Researcher: The target is a 3-keto-disaccharide hydrolase domain-containing protein from Planctomycetia, possibly just one domain of it: MQRLHRTLTRGRTNPLARTRFVALVAAAVVATAATAQQATAVQADAEVKKPATQNTTTDKNAPENDAADKSTKTPWITLAGHWKACQFGGEGDVVIKDGVIKMEHGDPLTGVVWTGPFDGDSANGDGQDSKNAKPLPRDNYELRWECRRDSGYDFLCAFTFPVADQYVSLVMGGWGGGITGISSIDGRDASDNETTMFKNYEDKKWYSARVRVETTKITVWVDGTELFSQPRKDHEFDIRFEMDPCTPMGIANFECDSQIRNIQLRRLHRSEIAAAQ

The starting design is a 94-residue minibinder: SREERDRELLIGLILSFADFIERVERGELSREDLGMSEEEFDEYKDIHADIFEALLAGERVSDELLERAREFLRRFPRARRLQAALKFAIRVNQ

Predicted structure:
Amino acid sequence: MQRLHRTLTRGRTNPLARTRFVALVAAAVVATAATAQQATAVQADAEVKKPATQNTTTDKNAPENDAADKSTKTPWITLAGHWKACQFGGEGDVVIKDGVIKMEHGDPLTGVVWTGPFDGDSANGDGQDSKNAKPLPRDNYELRWECRRDSGYDFLCAFTFPVADQYVSLVMGGWGGGITGISSIDGRDASDNETTMFKNYEDKKWYSARVRVETTKITVWVDGTELFSQPRKDHEFDIRFEMDPCTPMGIANFECDSQIRNIQLRRLHRSEIAAAQ
Amino acid sequence: SREERDRELLIGLILSFADFIERVERGELSREDLGMSEEEFDEYKDIHADIFEALLAGERVSDELLERAREFLRRFPRARRLQAALKFAIRVNQ
């Protein structure tokens, strides 16, 4: 058995462990081709341009920064100056410099949390930052950032953010690097809910992410491609216990070194809120 | 459909795990960070292969294999790839 499979190694170097997985990879490649043929046939059969899946970062999202449309735009603000390292008990080093947050792997996690106020906080706030900072929204907003994994093999980014009085984390590259999704929906984490998907993140490559939190749904894009749009009605949103230090808004990594930059937020305009109703 | 999503996720898990094994074998990742000996890492790979082979064949993952995966995870709780494969196998078996 193993001797017969050695000659079919596709860039693998360890012959014993790889022989069995050469067969599995080949089967998965065949299954991918069959799925692509089915998807092509369905697209040709119901042909439209598939405009809902063409929302790239450089697509319709660029007009949000266009001053020509004053009625539907609110300005993006850069979230800077109020990020502080989370205390997980074994966190790696955090260096914030020139608008870049570098997070070295820790045990268990490394992360940062936003220390400024949020809507609904008291005017006097408990932190010194709340007196001089505009509160951030808990609903009806967009959030965007760029992130990269420098090394390692688990999530390069788990971005925790509010959903009204609840929270979720967008996990990018979890469960050993292959899973993207929201933790958690109805008690099910990013590996086991309707948002669960495969997404490969190459080391040392920047990815852009955007989240829109509307009263009716949560929509996520990566590199301008919509990954999902999760309805909020009849769902409970929560976070994994390990992410508590990242509330109300924070970013963590796990078993990797990663970088985050260009963290920006905007409140949705009243007309955008009305259209989502 | 659920079936289409589950198939895409299975394919992604297989490819992701194969890439992970290759990175460990090239020395880019360490099996010792998972707390596994070479023999335990071989068992880790075998459990995944057994699960993936059953699922690709459209077969139910046996209760014995599921329990083998659960027992392995009790010894190695940071083996998150096996956690994902196990959760997927349980869901598909329903």
């Amino acid at each position: 058995m193993q001797r017969l499979h050695r000659t079919l190694t596709r860039g693998r170097t360890n012959p014993l462990a790889r022989t069995r997985f050469v067969a599995l990879v080949a089967a998965a490649v065949v299954a991918t081709a069959a799925t692509a043929q089915q998807a092509t046939a369905v697209q040709a059969d119901a042909e439209v341009k598939k405009p809902a899946t063409q929302n790239t970062t450089t697509d319709k999202n660029a007009p949000e920064n266009d001053a020509a449309d004053k009625s539907t735009k609110t300005p993006w603000i850069t979230l800077a100056g109020h990020w502080k390292a989370c205390q997980f008990g074994g966190e790696g080093d955090v260096v914030i410099k020139d608008g870049v947050i570098k997070m070295e792997h820790g045990d268990p996690l490394t992360g940062v949390v936003w220390t400024g106020p949020f809507d609904g906080d008291s005017a006097n706030g408990d932190g010194q930052d709340s007196k001089n900072a505009k509160p951030l929204p808990r609903d009806n907003y967009e959030l965007r950032w760029e992130c990269r994994r420098d090394s390692g093999y688990d999530f390069l980014c788990a971005f925790t953010f509010p959903v009204a009085d609840q929270y979720v984390s967008l996990v990018m590259g979890g469960w050993g690097g292959g899973i993207t999704g929201i933790s958690s929906i109805d008690g099910r984490d990013a590996s086991d809910n309707e948002t669960t998907m495969f997404k490969n993140y190459e080391d040392k490559k920047w990815y852009s992410a955007r989240v829109r939190v509307e009263t009716t749904k949560i929509t996520v894009w990566v590199d301008g491609t919509e990954l999902f749009s999760q309805p909020r009605k009849d769902h409970e949103f929560d976070i994994r216990f390990e992410m508590d230090p990242c509330t109300p808004m924070g970013i963590a990594n796990f078993e990797c070194d990663s970088q985050i930059r260009n963290i920006q937020l905007r409140r949705l305009h009243r007309s955008e809120i009305a259209a989502a109703q | 459909s659920r079936e289409e999503r589950d198939r895409e996720l299975l394919i992604g898990l297989i490819l992701s795990f194969a890439d992970f094994i290759e990175r460990v074998e090239r020395g880019e990742l360490s099996r010792e960070d998972l707390g596994m000996s070479e023999e335990e890492f071989d068992e880790y790979k075998d459990i995944h292969a057994d699960i993936f082979e059953a699922l690709l064949a459209g077969e139910r993952v046996s209760d014995e294999l599921l329990e083998r995966a659960r027992e392995f995870l009790r010894r190695f709780p940071r083996a998150r790839r096996l956690q994902a494969a196990l959760k997927f196998a349980i869901r598909v078996n329903q």

How does it sit?

Modeller: Its first two helices lie against a target helix, covering F21, L24, V25 and A28, while binder D46, D50 and E53 pair with target R20. Its fourth helix meets the target loops around W175 and D189. Every structure and binding outcome here is computed, a prediction of the interface rather than a measurement.

Researcher: What do the binder replacements L56K and R78D do together?

Modeller: Predicted binding is reduced. L56 grazed target L24 and A27, and R78 formed a salt bridge with target E255. The variant cannot be placed reliably, so its contacts are unknown. Aspartate might repel E255, but the lysine could also be responsible.

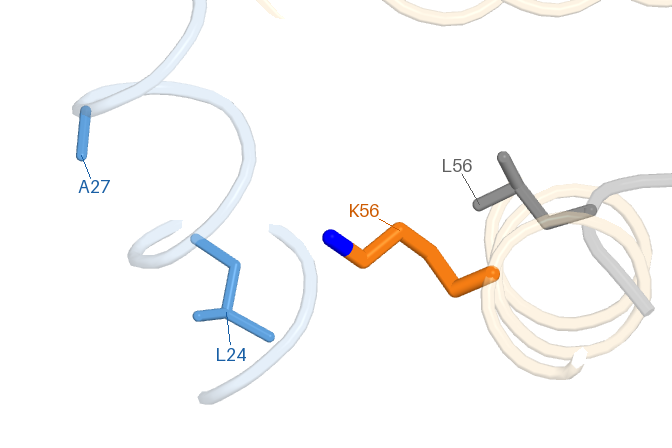
L56K beside target L24 and A27, with the old side chain gray, the new one orange and target residues blue. Throughout, dashed lines are the polar contacts of just the one model drawn; the text counts only contacts that most of the models share.

Researcher: And L29M alone?

Modeller: It makes a poorer predicted binder, with no dependable pose. Binder L29 sits in a loop against target G152 and Y153. Methionine is also hydrophobic, so leucine's branched shape may matter here.

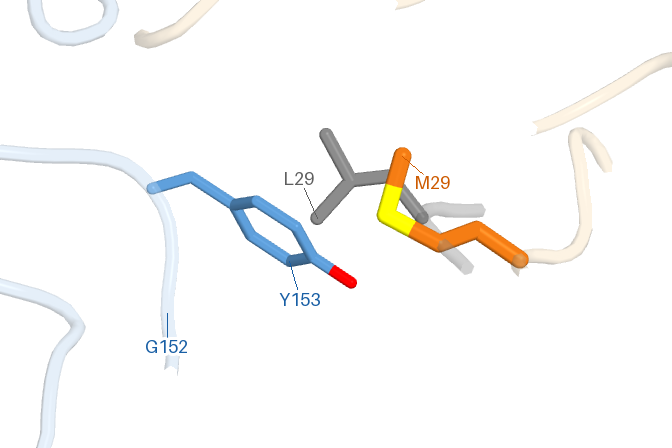
L29M with target G152 and Y153.

Researcher: What about L29F with R91Y?

Modeller: The modelled interaction gets weaker, and the placement is uncertain. Phenylalanine may fit poorly where L29 met target Y153, while tyrosine cannot keep the salt bridge from binder R91, in the fourth helix, to target D192. Their effects cannot be separated.

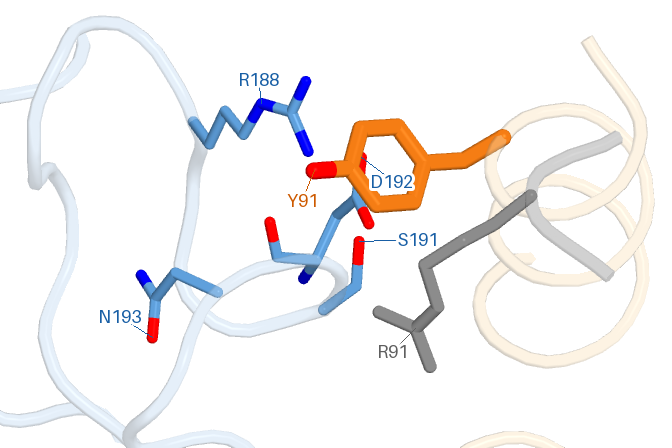
R91Y, overlaid on the earlier pose, with target R188, S191, D192 and N193.

Researcher: How do D46Q and R80K fare?

Modeller: They are predicted to impair binding, and no clear pose emerges. Glutamine lacks the charge that paired binder D46 with target R20. Lysine stays positive but lacks the flat guanidinium group of R80, a residue that rested on target W175 and F254. Either loss could matter.

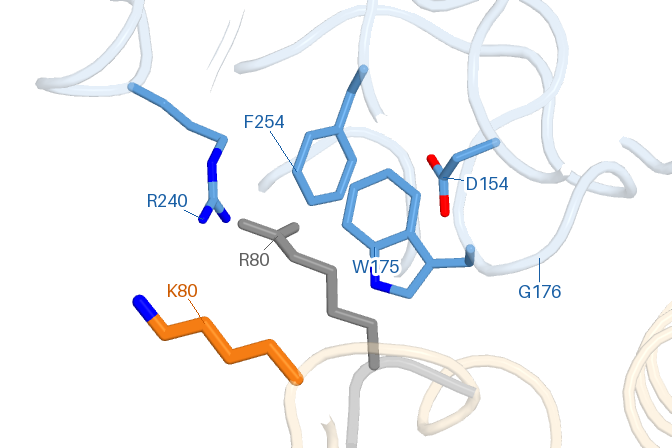
R80K with target D154, W175, G176, R240 and F254.

Researcher: Take L34Q and R78N.

Modeller: This variant is a poorer predicted binder. Both positions are in binder loops, where L34 lay against target Y153 and R78 paired with target E255. Neutral asparagine cannot form that salt bridge, though without a trustworthy pose the cause stays open.

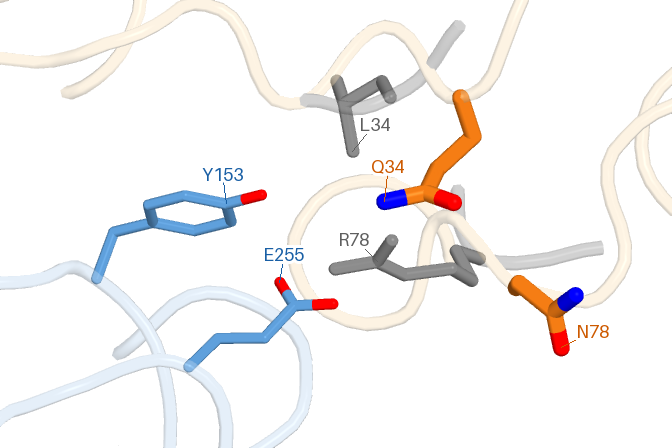
L34Q and R78N, overlaid on the earlier pose, with target Y153 and E255.

Researcher: What happens with E22H and E25G in the first helix?

Modeller: Predicted binding is reduced, and the binder's position is unresolved. Both glutamates only brushed target R18, which explains little. Removing negative charge near that arginine might hurt, and glycine tends to destabilize helices.

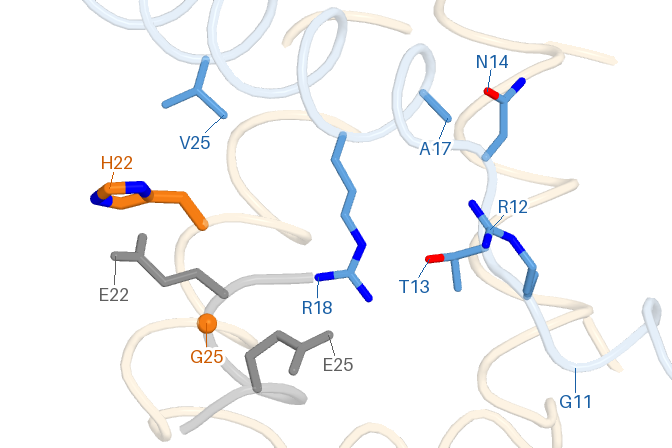
E22H and E25G with the target's G11 to N14, A17, R18 and V25.

Researcher: And G12A, R23N, L34F and L56E in one variant?

Modeller: Together they are predicted to impair binding, leaving no credible pose. Binder R23 had a salt bridge to target D203 and a hydrogen bond to the G152 backbone. L34 contacted target Y153, while G12 and L56 hardly reached the target. No single replacement can be blamed.

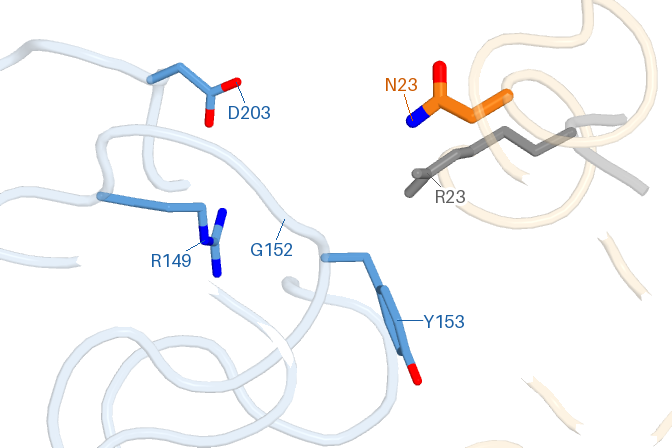
R23N with target R149, G152, Y153 and D203.

Researcher: What does F17K do?

Modeller: The modelled interaction gets weaker. Binder F17, in the first helix, sat against target F21. The variant has no reliable placement, but a charged lysine is plausibly a poor substitute in that aromatic pairing.

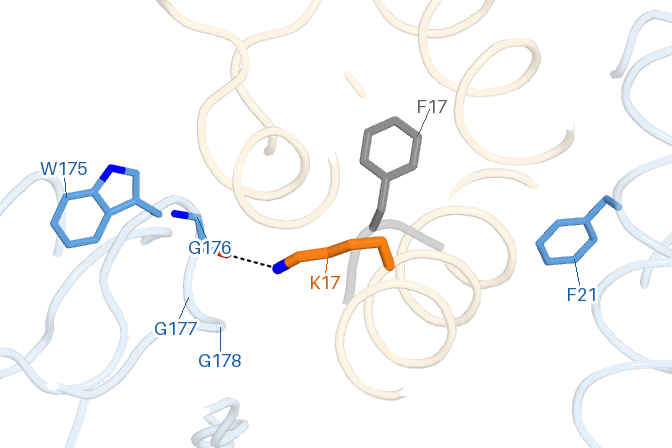
F17K with target F21, W175, G176, G177 and G178.

Researcher: How about E32S?

Modeller: Predicted binding is greatly improved, and this variant replaces the starting design as the current lead. Neither glutamate nor serine at this binder loop position touches the target consistently, so the contacts do not explain the gain.

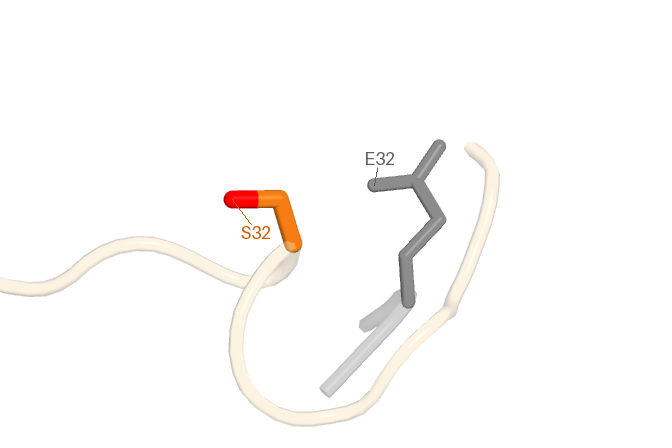
E32S, with no target residue near enough to draw.

Researcher: What does R80H do to the current lead?

Modeller: It yields a much poorer predicted binder. In the lead, binder R80 forms a salt bridge with target D154 and lies on W175 and F254. Histidine only skims these residues, and the pose shifts. The site seems to suit arginine's reach and charge, whereas histidine is shorter and mostly neutral.

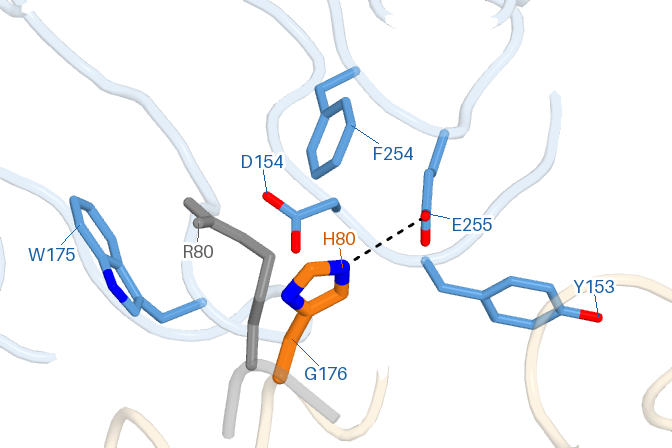
R80H with target Y153, D154, W175, G176, F254 and E255.

Researcher: And R5A with G12R, both in the first helix?

Modeller: The modelled interaction gets far weaker. Binder R5 hydrogen-bonded to the backbone of target E194 and T196, and alanine loses that hold. G12 was just within reach of target F198, whereas the new arginine pairs with target D203 and bonds to G152, close to the like-charged R149. The binder moves, its K87 trades target D189 for D192, and its R91 loses D192. A new salt bridge need not mean a better interface.

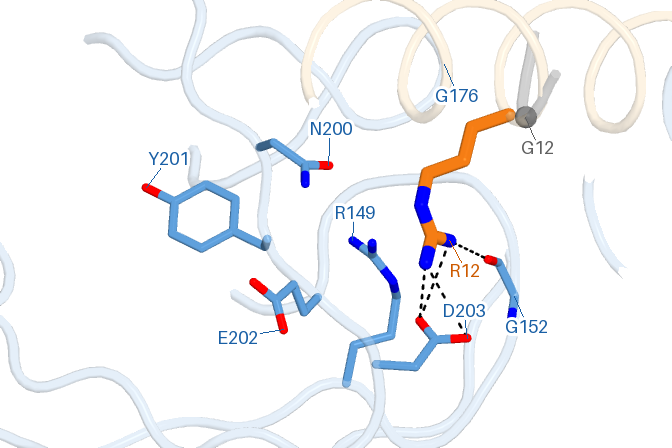
G12R, with the old binder overlaid on the new pose, beside target R149, G152, G176 and N200 to D203.

Researcher: What about F52L and K87R?

Modeller: Predicted binding is sharply reduced, with no convincing pose. Binder F52, in the second helix, covered target F21 and L24, and K87 bonded to target D189 and S191. Both replacements are conservative, so shape may count at one or both sites.

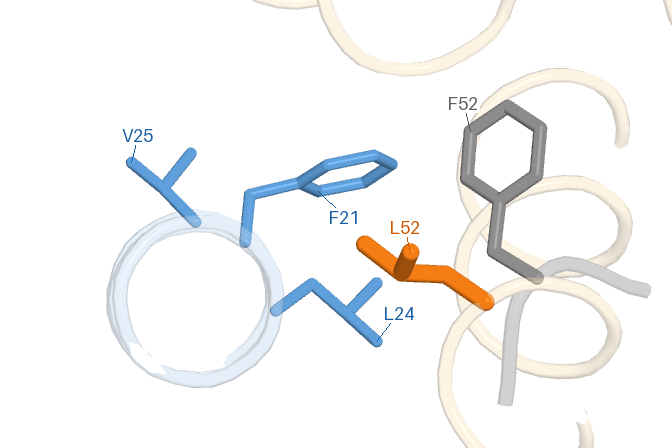
F52L, overlaid on the earlier pose, with target F21, L24 and V25.

Researcher: How do L34A and K45M turn out?

Modeller: They give a far better predicted binder, which becomes the current lead and keeps E32S. Alanine gives up the contact of L34 with target Y153. In the second helix, K45 had no lasting contact, but methionine settles against target T13, N14 and A17, an uncharged patch that may suit it. The pose shifts: binder I21 meets target R18, R23 meets Y153, and E25 gains a backbone hydrogen bond with G11, while I14 leaves A28. Neither replacement can take sole credit.

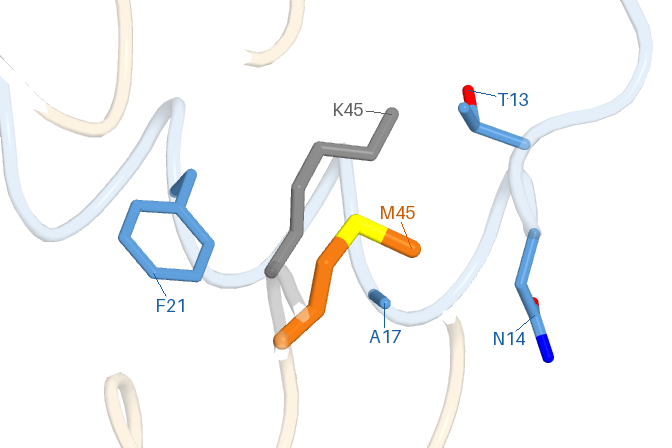
K45M with target T13, N14, A17 and F21.

Researcher: And L15V, R60P, A85L and N93S together?

Modeller: They are predicted to improve binding, and all are carried forward. Binder L15 lay against target V25 and A28, and the smaller valine only grazes V25. The other positions make no consistent target contact before or after. Binder I14 now reaches target V25 and A18 reaches F21, while I11 loses A31 and R78 loses a salt bridge to D107. The first helix may sit more snugly, but the cause is not isolated.

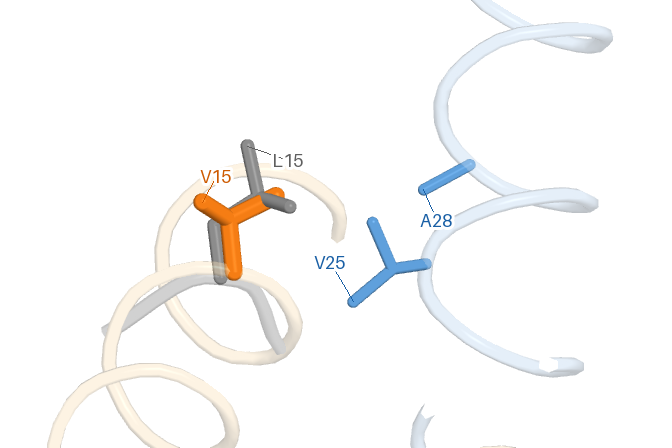
L15V with target V25 and A28.

Researcher: Which design is best overall?

Modeller: That last variant, carrying L15V, E32S, L34A, K45M, R60P, A85L and N93S. It is a far better predicted binder than the start, with a confidently modelled interface: SREERDRELLIGLIVSFADFIERVERGELSRSDAGMSEEEFDEYMDIHADIFEALLAGEPVSDELLERAREFLRRFPRARRLQALLKFAIRVSQ

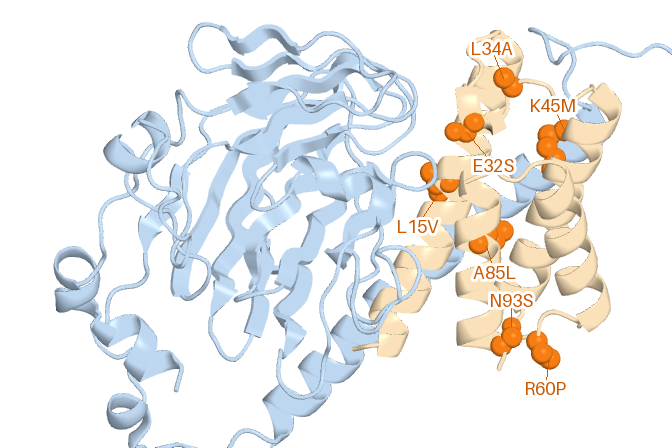
The final complex, with the target pale blue, the binder pale orange and side chains differing from the start as orange spheres.

Researcher: So what does this target want from a binder?

Modeller: The predictions favor hydrophobic cover for the target helix around F21, L24 and V25, supplied by binder I14, F17, I21 and F52, with M45 beside target A17. They favor acidic side chains at binder 25, facing target R18, and at 46, 50 and 53, facing R20. Along the target's loops, basic binder residues fit: R78 with E255, R80 with D154 and W175, and K87 with D189. Binder R5 holds the backbone of target E194.

The clearest things to avoid, each from a single replacement, are lysine at binder 17, methionine for leucine at 29 and histidine at 80. The other preferences rest on modelled contacts or combined replacements and are less certain. Positions away from the target deserve attention too, since serine at binder 32 is strongly favored over glutamate without any steady contact.